Designing a minibinder for a mannose transporter subunit

The target is the PTS system mannose-specific transporter subunit IIBCA from Lactobacillaceae.

Target sequence: MSDNISEFISEKNIVLDLNALNQIDAIKKLAILLKENGYIDDALAFQSDVLEREKASTTGIGNELAIPHGKSKHVIRTTMMFARNEEGIEWNSLDGSKVKNIFLMAVSSEDKGNEHLKMLATLSGELMDDDFVEAIKKADSREKILKILQKRGNER

Starting binder sequence: QPRRRAKVRVKVEDEDGEIEEFEFDAEVPENFPVYNEDDGSDFRITTEPDEDDGEYEYEIHIRFR

Structure prediction before any mutation:
Amino acid sequence: MSDNISEFISEKNIVLDLNALNQIDAIKKLAILLKENGYIDDALAFQSDVLEREKASTTGIGNELAIPHGKSKHVIRTTMMFARNEEGIEWNSLDGSKVKNIFLMAVSSEDKGNEHLKMLATLSGELMDDDFVEAIKKADSREKILKILQKRGNER
Amino acid sequence: QPRRRAKVRVKVEDEDGEIEEFEFDAEVPENFPVYNEDDGSDFRITTEPDEDDGEYEYEIHIRFR
Repeated sequence: MSDNISEFISEKNIVLDLNALNQIDAIKKLAILLKENGYIDDALAFQSDVLEREKASTTGIGNELAIPHGKSKHVIRTTMMFARNEEGIEWNSLDGSKVKNIFLMAVSSEDKGNEHLKMLATLSGELMDDDFVEAIKKADSREKILKILQKRGNER
Repeated sequence: QPRRRAKVRVKVEDEDGEIEEFEFDAEVPENFPVYNEDDGSDFRITTEPDEDDGEYEYEIHIRFR
């Protein structure tokens, strides 16, 4: 069975027009959507958990990408989101770039296996691959994003 | 933007201190940011080129808490 990022992300959790003003606003909007989609039970609490984790070190990994994440008791079901913001967002990224492409990971505090570690590791490795990142940047539909994420599992 | 073929090793540490390690081949931009100093951060990227054949290795250290 392939280790495919697309198994962790629902199409309804792909937002191509986030329109966030800044990092706090971006995480807030994504938390609200996760709550509306049934993945978390408290948007403000989850936002706070993600921002607290961000204080430890930036999740702006460079190349306009960020991977904010939070393990939280407010997560009903572990999931990932993708969001795109037309305007770059300041994220204190490792390369000084502003963030336009966001992979947010919501992890239930009741997850005891290593599946969330595997998801974070796989995503982090893929995000260093310029061909993968360029494909993500060019994708203009939710379906195309999902297809790109599905393809990574088939190459191993 | 210039790129190089590199091996990417990802080490992820969970809240219990258990480490999982994953390895990937990737085409990495030559200017990808690295930070080799250990300042206690939960996310760190380092690199070490292989002088013998020019192959690059990246290590991503993530502490997931």

All structures and binding outcomes here are computational predictions, and none has been measured.

Q: What happens when the starting binder takes V to I at position 28 and F to H at position 43?

A: The design is a poorer predicted binder, so the start remains the baseline. Binder V28, on strand 2, rests against target M128, while F43, on strand 3, meets target I61 and L94. The altered binder cannot be placed reliably. Polar histidine may suit those greasy neighbours badly, but either replacement could be responsible.

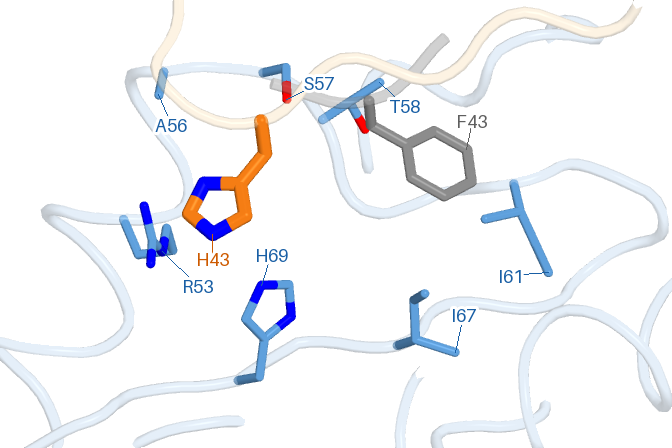
F to H at position 43, overlaid on the baseline pose, with the old side chain gray, the new one orange and target residues including S57, I61 and I67 blue. The close-ups each come from a single predicted structure, whose polar contacts are dashed; the text follows the consensus of the predictions, so the two can differ.

Q: How does the baseline fare with D to E at position 25, F to L at position 32 and I to L at position 45?

A: It becomes less likely to bind, by the model, and the replacements are dropped. Binder D25 only grazes target D129, whereas loop residue F32 and strand residue I45 both touch target M128. Reshaping the surface around that methionine may be costly, though there is no dependable structure to check.

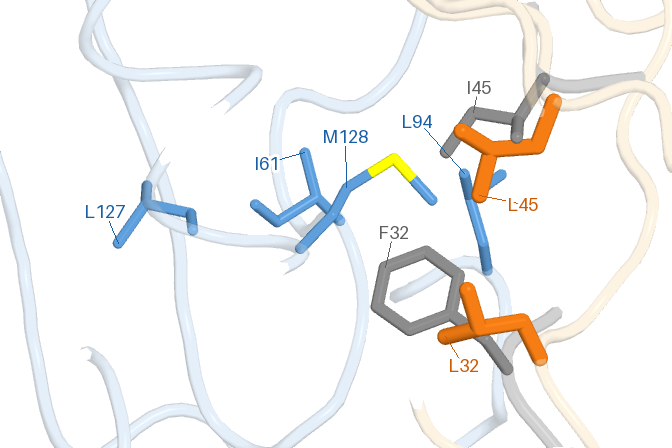
F to L at position 32 and I to L at position 45, overlaid on the baseline pose near target L94 and M128.

Q: What does E to R at position 37 do?

A: Predicted binding is about the same, and the baseline stays. Neither side chain at this loop position makes lasting contact with the target, which probably explains why reversing the charge matters so little.

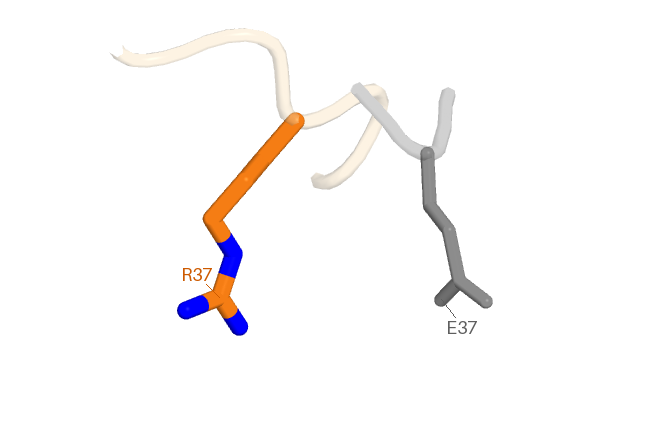
E to R at position 37, with no target residue near enough to draw.

Q: What about E to V at position 20?

A: This is a better predicted binder and becomes the baseline. On strand 2, binder E20 touches and hydrogen-bonds to target N114. Valine gives up the bond but stays against N114 and also meets target L117 and K118. Covering the leucine and the hydrocarbon stem of the lysine seems worth more than the polar bond, and valine's branched shape generally suits a strand.

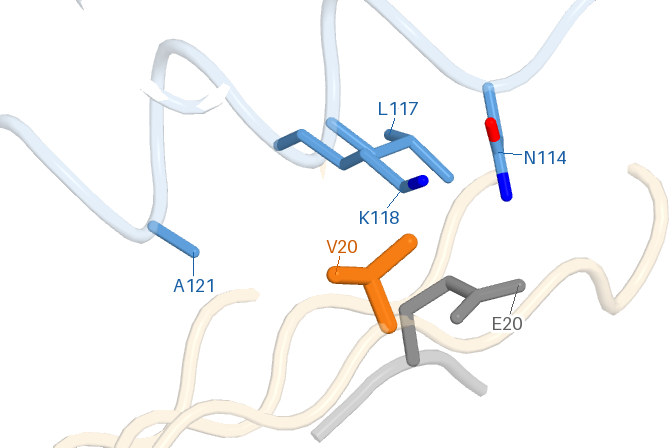
E to V at position 20, beside target N114, L117 and K118.

Q: What follows from V to L at position 10 and A to D at position 26?

A: The design is far less likely to bind, by the model, and is set aside. Binder V10, on strand 1, faces target A121, and binder A26 lies against target D129. No trustworthy arrangement emerges after the change. Leucine might crowd the target helix, and aspartate might be repelled by D129.

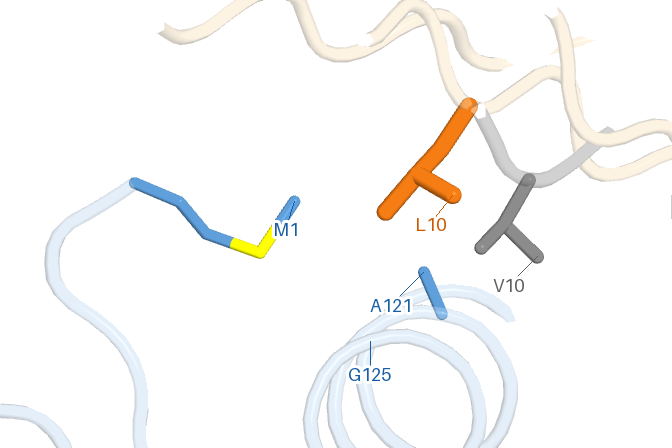
V to L at position 10, near target A121 and G125.

Q: And V to Q at position 10, V to A at position 20 and A to G at position 26?

A: The result is a much poorer predicted binder, leaving the baseline unchanged. Its placement is uncertain, but the old contacts suggest possible costs. Glutamine brings a polar group toward target A121, alanine offers less cover for target L117, and glycine removes the methyl group beside target D129 while making the strand more flexible.

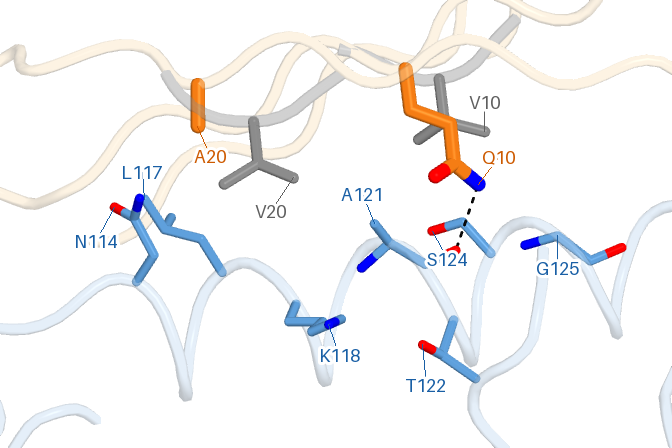
V to Q at position 10 and V to A at position 20, with target N114, L117 and A121.

Q: How do E to Q at position 27 and I to L at position 60 fare?

A: Together they make binding more likely, by the model, and both enter the baseline. Binder position 27 keeps its backbone hydrogen bonds to target D129 and D130. Position 60, on strand 4, still meets target S124 and M128, and binder Q1 gains a hydrogen bond to target D130. Removing a negative charge beside these aspartates may help, as may leucine's shape, but their effects are not separated.

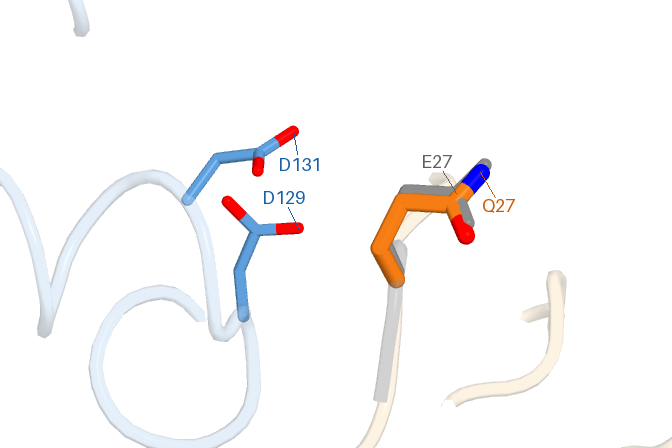
E to Q at position 27, near target D129 and D131.

Q: What is the effect of F to E at position 32 and R to K at position 65?

A: They give a far poorer predicted binder and are discarded. Binder F32 leans on target M128, while terminal R65 merely brushes target R53, A56 and K71. The new contacts cannot be established, but putting a carboxylate against methionine is a likelier problem than exchanging positive side chains at the edge.

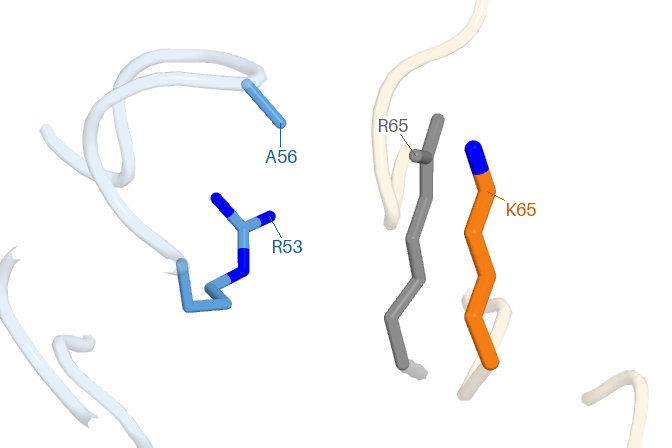
R to K at position 65, near target R53 and A56.

Q: What happens with E to Y at position 30?

A: Binding becomes much less likely, by the model, so E30 stays. Neither residue at this loop position holds onto the target. The hydrogen bond from binder Q1 to target D130 disappears, but the contacts do not explain so large a decline.

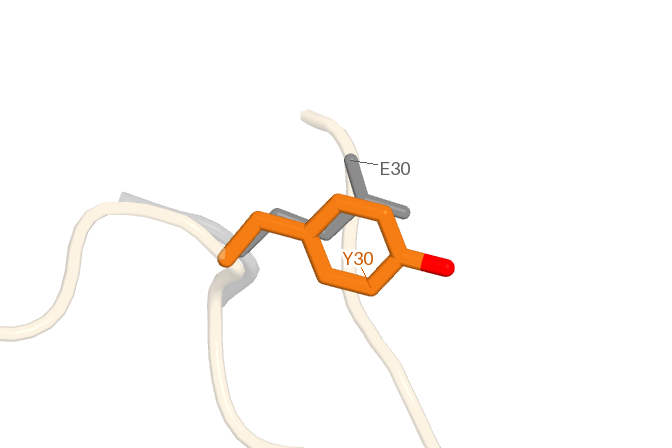
E to Y at position 30, with no target residue within drawing range.

Q: What about Q to A at position 27 and Y to Q at position 35?

A: The design is a poorer predicted binder and is not kept. Binder Y35, in a loop, touches target L94 and hydrogen-bonds to its backbone, and the shorter glutamine does neither. Binder A27 retains the backbone bond to target D130 but loses the one to D129, and binder Q1 loses its bond too. Any of these losses could contribute.

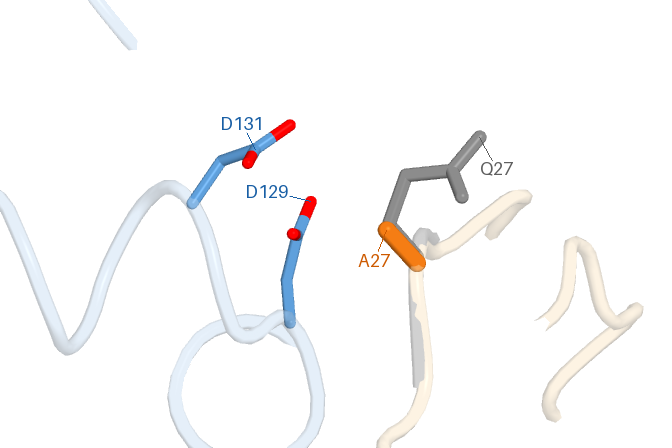
Q to A at position 27, beside target D129 and D131.

Q: How does the baseline respond to A to L at position 26, Y to R at position 35 and F to M at position 64?

A: By the model, this design is less likely to bind, and the baseline stands. Binder L26 adds contact with target M128, but R35 only skims target L94 and lacks the tyrosine's hydrogen bond. On strand 4, binder M64 keeps target H69, V107, H116, L117 and L120 as neighbours while losing K71. Hydrogen bonds from binder Q1 and Q27 also go, and the losses apparently outweigh the gain.

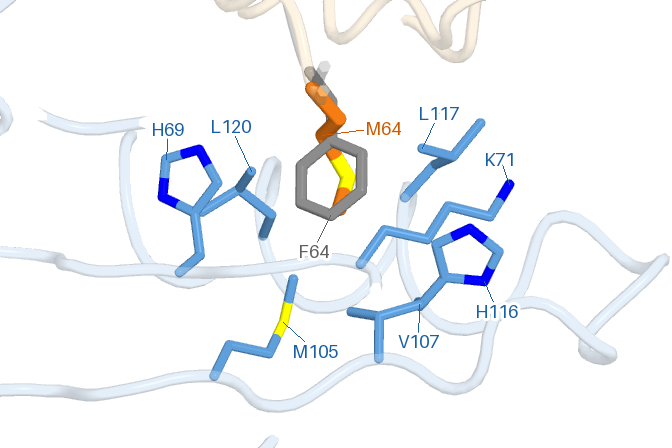
F to M at position 64, among target H69, K71, V107, H116 and L120.

Q: What comes of V to W at position 12, Q to N at position 27 and Y to M at position 35?

A: A much poorer predicted binder results, and nothing carries forward. Binder V12, on strand 1, nestles among target L117, L120 and A121, where tryptophan may be too bulky. Methionine also lacks the hydroxyl that tyrosine can offer target L94. Both explanations are tentative because the new complex is poorly defined.

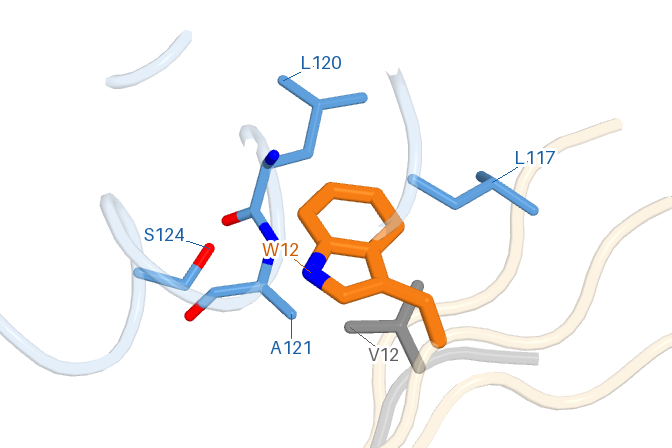
V to W at position 12, facing target L117, L120 and A121.

Q: And Q to N at position 27, D to Q at position 42 and Y to V at position 58?

A: The model makes this design far less likely to bind, so the baseline holds. Binder Q27 and D42 make backbone hydrogen bonds, the latter with target S57, while Y58 on strand 4 touches target M128. Valine may be too short to reach it, but without a credible structure the cause stays open.

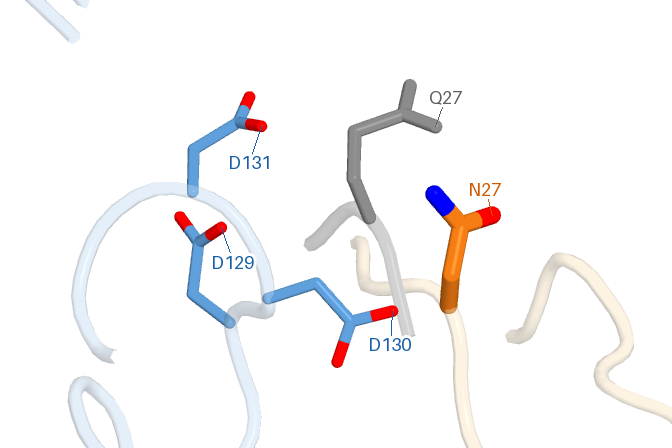
Q to N at position 27, alongside target D129, D130 and D131.

Q: What do R to V at position 3, E to K at position 15 and I to M at position 62 do?

A: They produce a poorer predicted binder and are dropped. Binder R3, on strand 1, forms salt bridges with target D130 and D131, whereas valine only touches D130. Binder position 15 has no stable partner before or after, and M62 keeps target L120 while adding I67. The lost charge pairing is a plausible cause, though it is not tested alone.

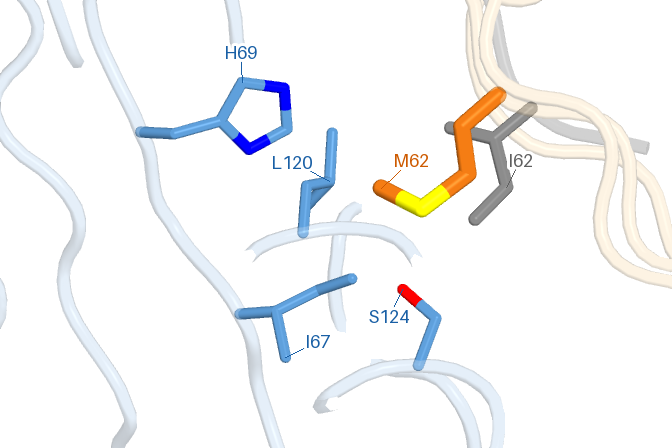
I to M at position 62, near target I67, H69 and L120.

Q: How do F to M at position 32 and F to L at position 43 fare?

A: The pair gives a better predicted binder, which becomes the baseline. Binder M32 preserves the contact with target M128. Binder L43 keeps target T59 and I61, trading T58 and I67 for L94. Nearby, binder I45 now reaches target M128, and binder L60 reaches target I61. Slimmer hydrophobic side chains may let this patch settle together. Binder Q1 loses its hydrogen bond here too, suggesting that it is dispensable.

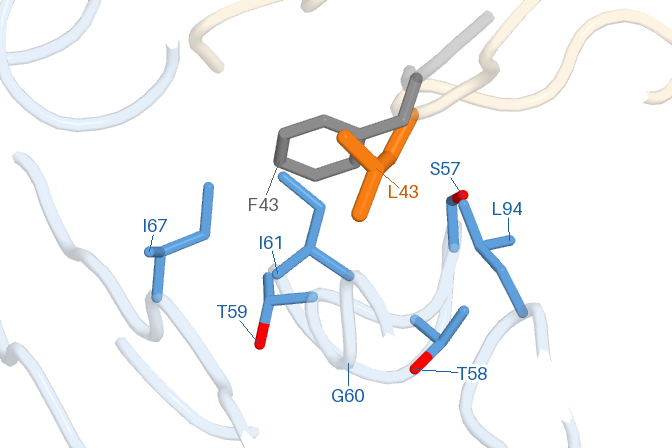
F to L at position 43, with target T59, I61, I67 and L94.

Q: What happens with F to E at position 24, D to R at position 25 and E to R at position 37?

A: The design is more likely to bind, by the model, and all three replacements join the baseline. Binder F24, on strand 2, lies over target G125. Glutamate instead forms salt bridges with target R152 and R156, despite sitting near the negative target E126. Neither new arginine engages the target steadily. The salt bridges are the most visible explanation, although the binder's altered overall charge could also matter.

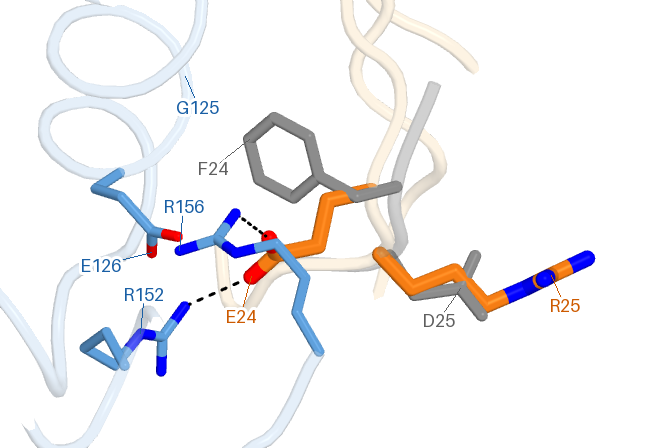
F to E at position 24 and D to R at position 25, near target G125, E126, R152 and R156.

Q: What about I to T at position 19 and I to L at position 45?

A: This is a poorer predicted binder, and both isoleucines stay. Binder position 19 makes no lasting target contact in either form. Binder I45 spans target L94 and M128, but leucine retains only M128, and binder L60 loses target I61. Isoleucine's branching may fit better here, consistent with the earlier design containing L45, though neither isolates it.

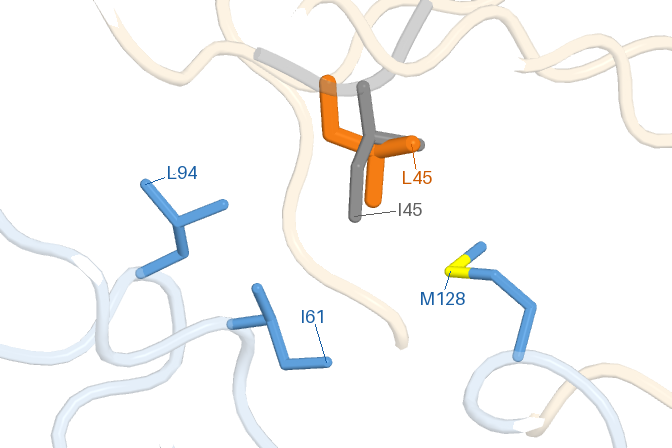
I to L at position 45, near target I61, L94 and M128.

Q: What follows from Q to D at position 27, E to Y at position 30 and N to L at position 36?

A: Binding is far less likely, by the model, and the replacements are not kept. Of these binder positions, only 27 has steady baseline contacts, and the new complex is too uncertain to read. Aspartate may be repelled by target D129 and D130, but Y30 alone has already caused a large predicted decline.

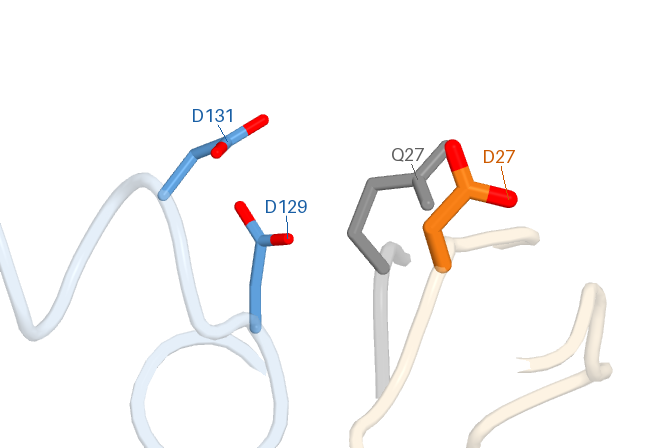
Q to D at position 27, overlaid on the baseline pose beside target D129 and D131.

The best design overall carries V20, E24, R25, Q27, M32, R37, L43 and L60. It is a far better predicted binder than the start, with a confidently modelled interface.

Final binder sequence: QPRRRAKVRVKVEDEDGEIVEFEERAQVPENMPVYNRDDGSDLRITTEPDEDDGEYEYELHIRFR

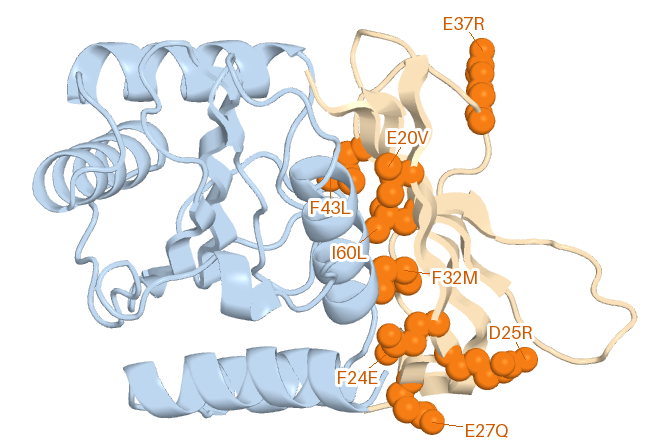
The final complex, with the target pale blue, the binder pale orange and side chains that differ from the start as orange spheres.

The predictions favor a hydrophobic sheet laid along the target helix from L117 to M128. Compact valines suit binder positions 10, 12 and 20, with F22, I62 and F64 extending the cover. Binder V8, M32, I45, Y58 and L60 surround target M128, while binder L43 meets the target loops at I61 and L94.

At the edges, they favor complementary charges: positive at binder position 3 for target D130 and D131, and negative at position 24 for target R152 and R156. Neutral binder A26 and Q27 suit the acidic stretch around target D129, where backbone hydrogen bonds hold the strand.

Mostly on the evidence of combined replacements, the predictions argue against larger residues at binder positions 10 and 12, acids at 26 and 27, polar residues at 32 and 43, and leucine at 45. Tyrosine at position 30 is disfavored even alone, although it has no steady contact with the target.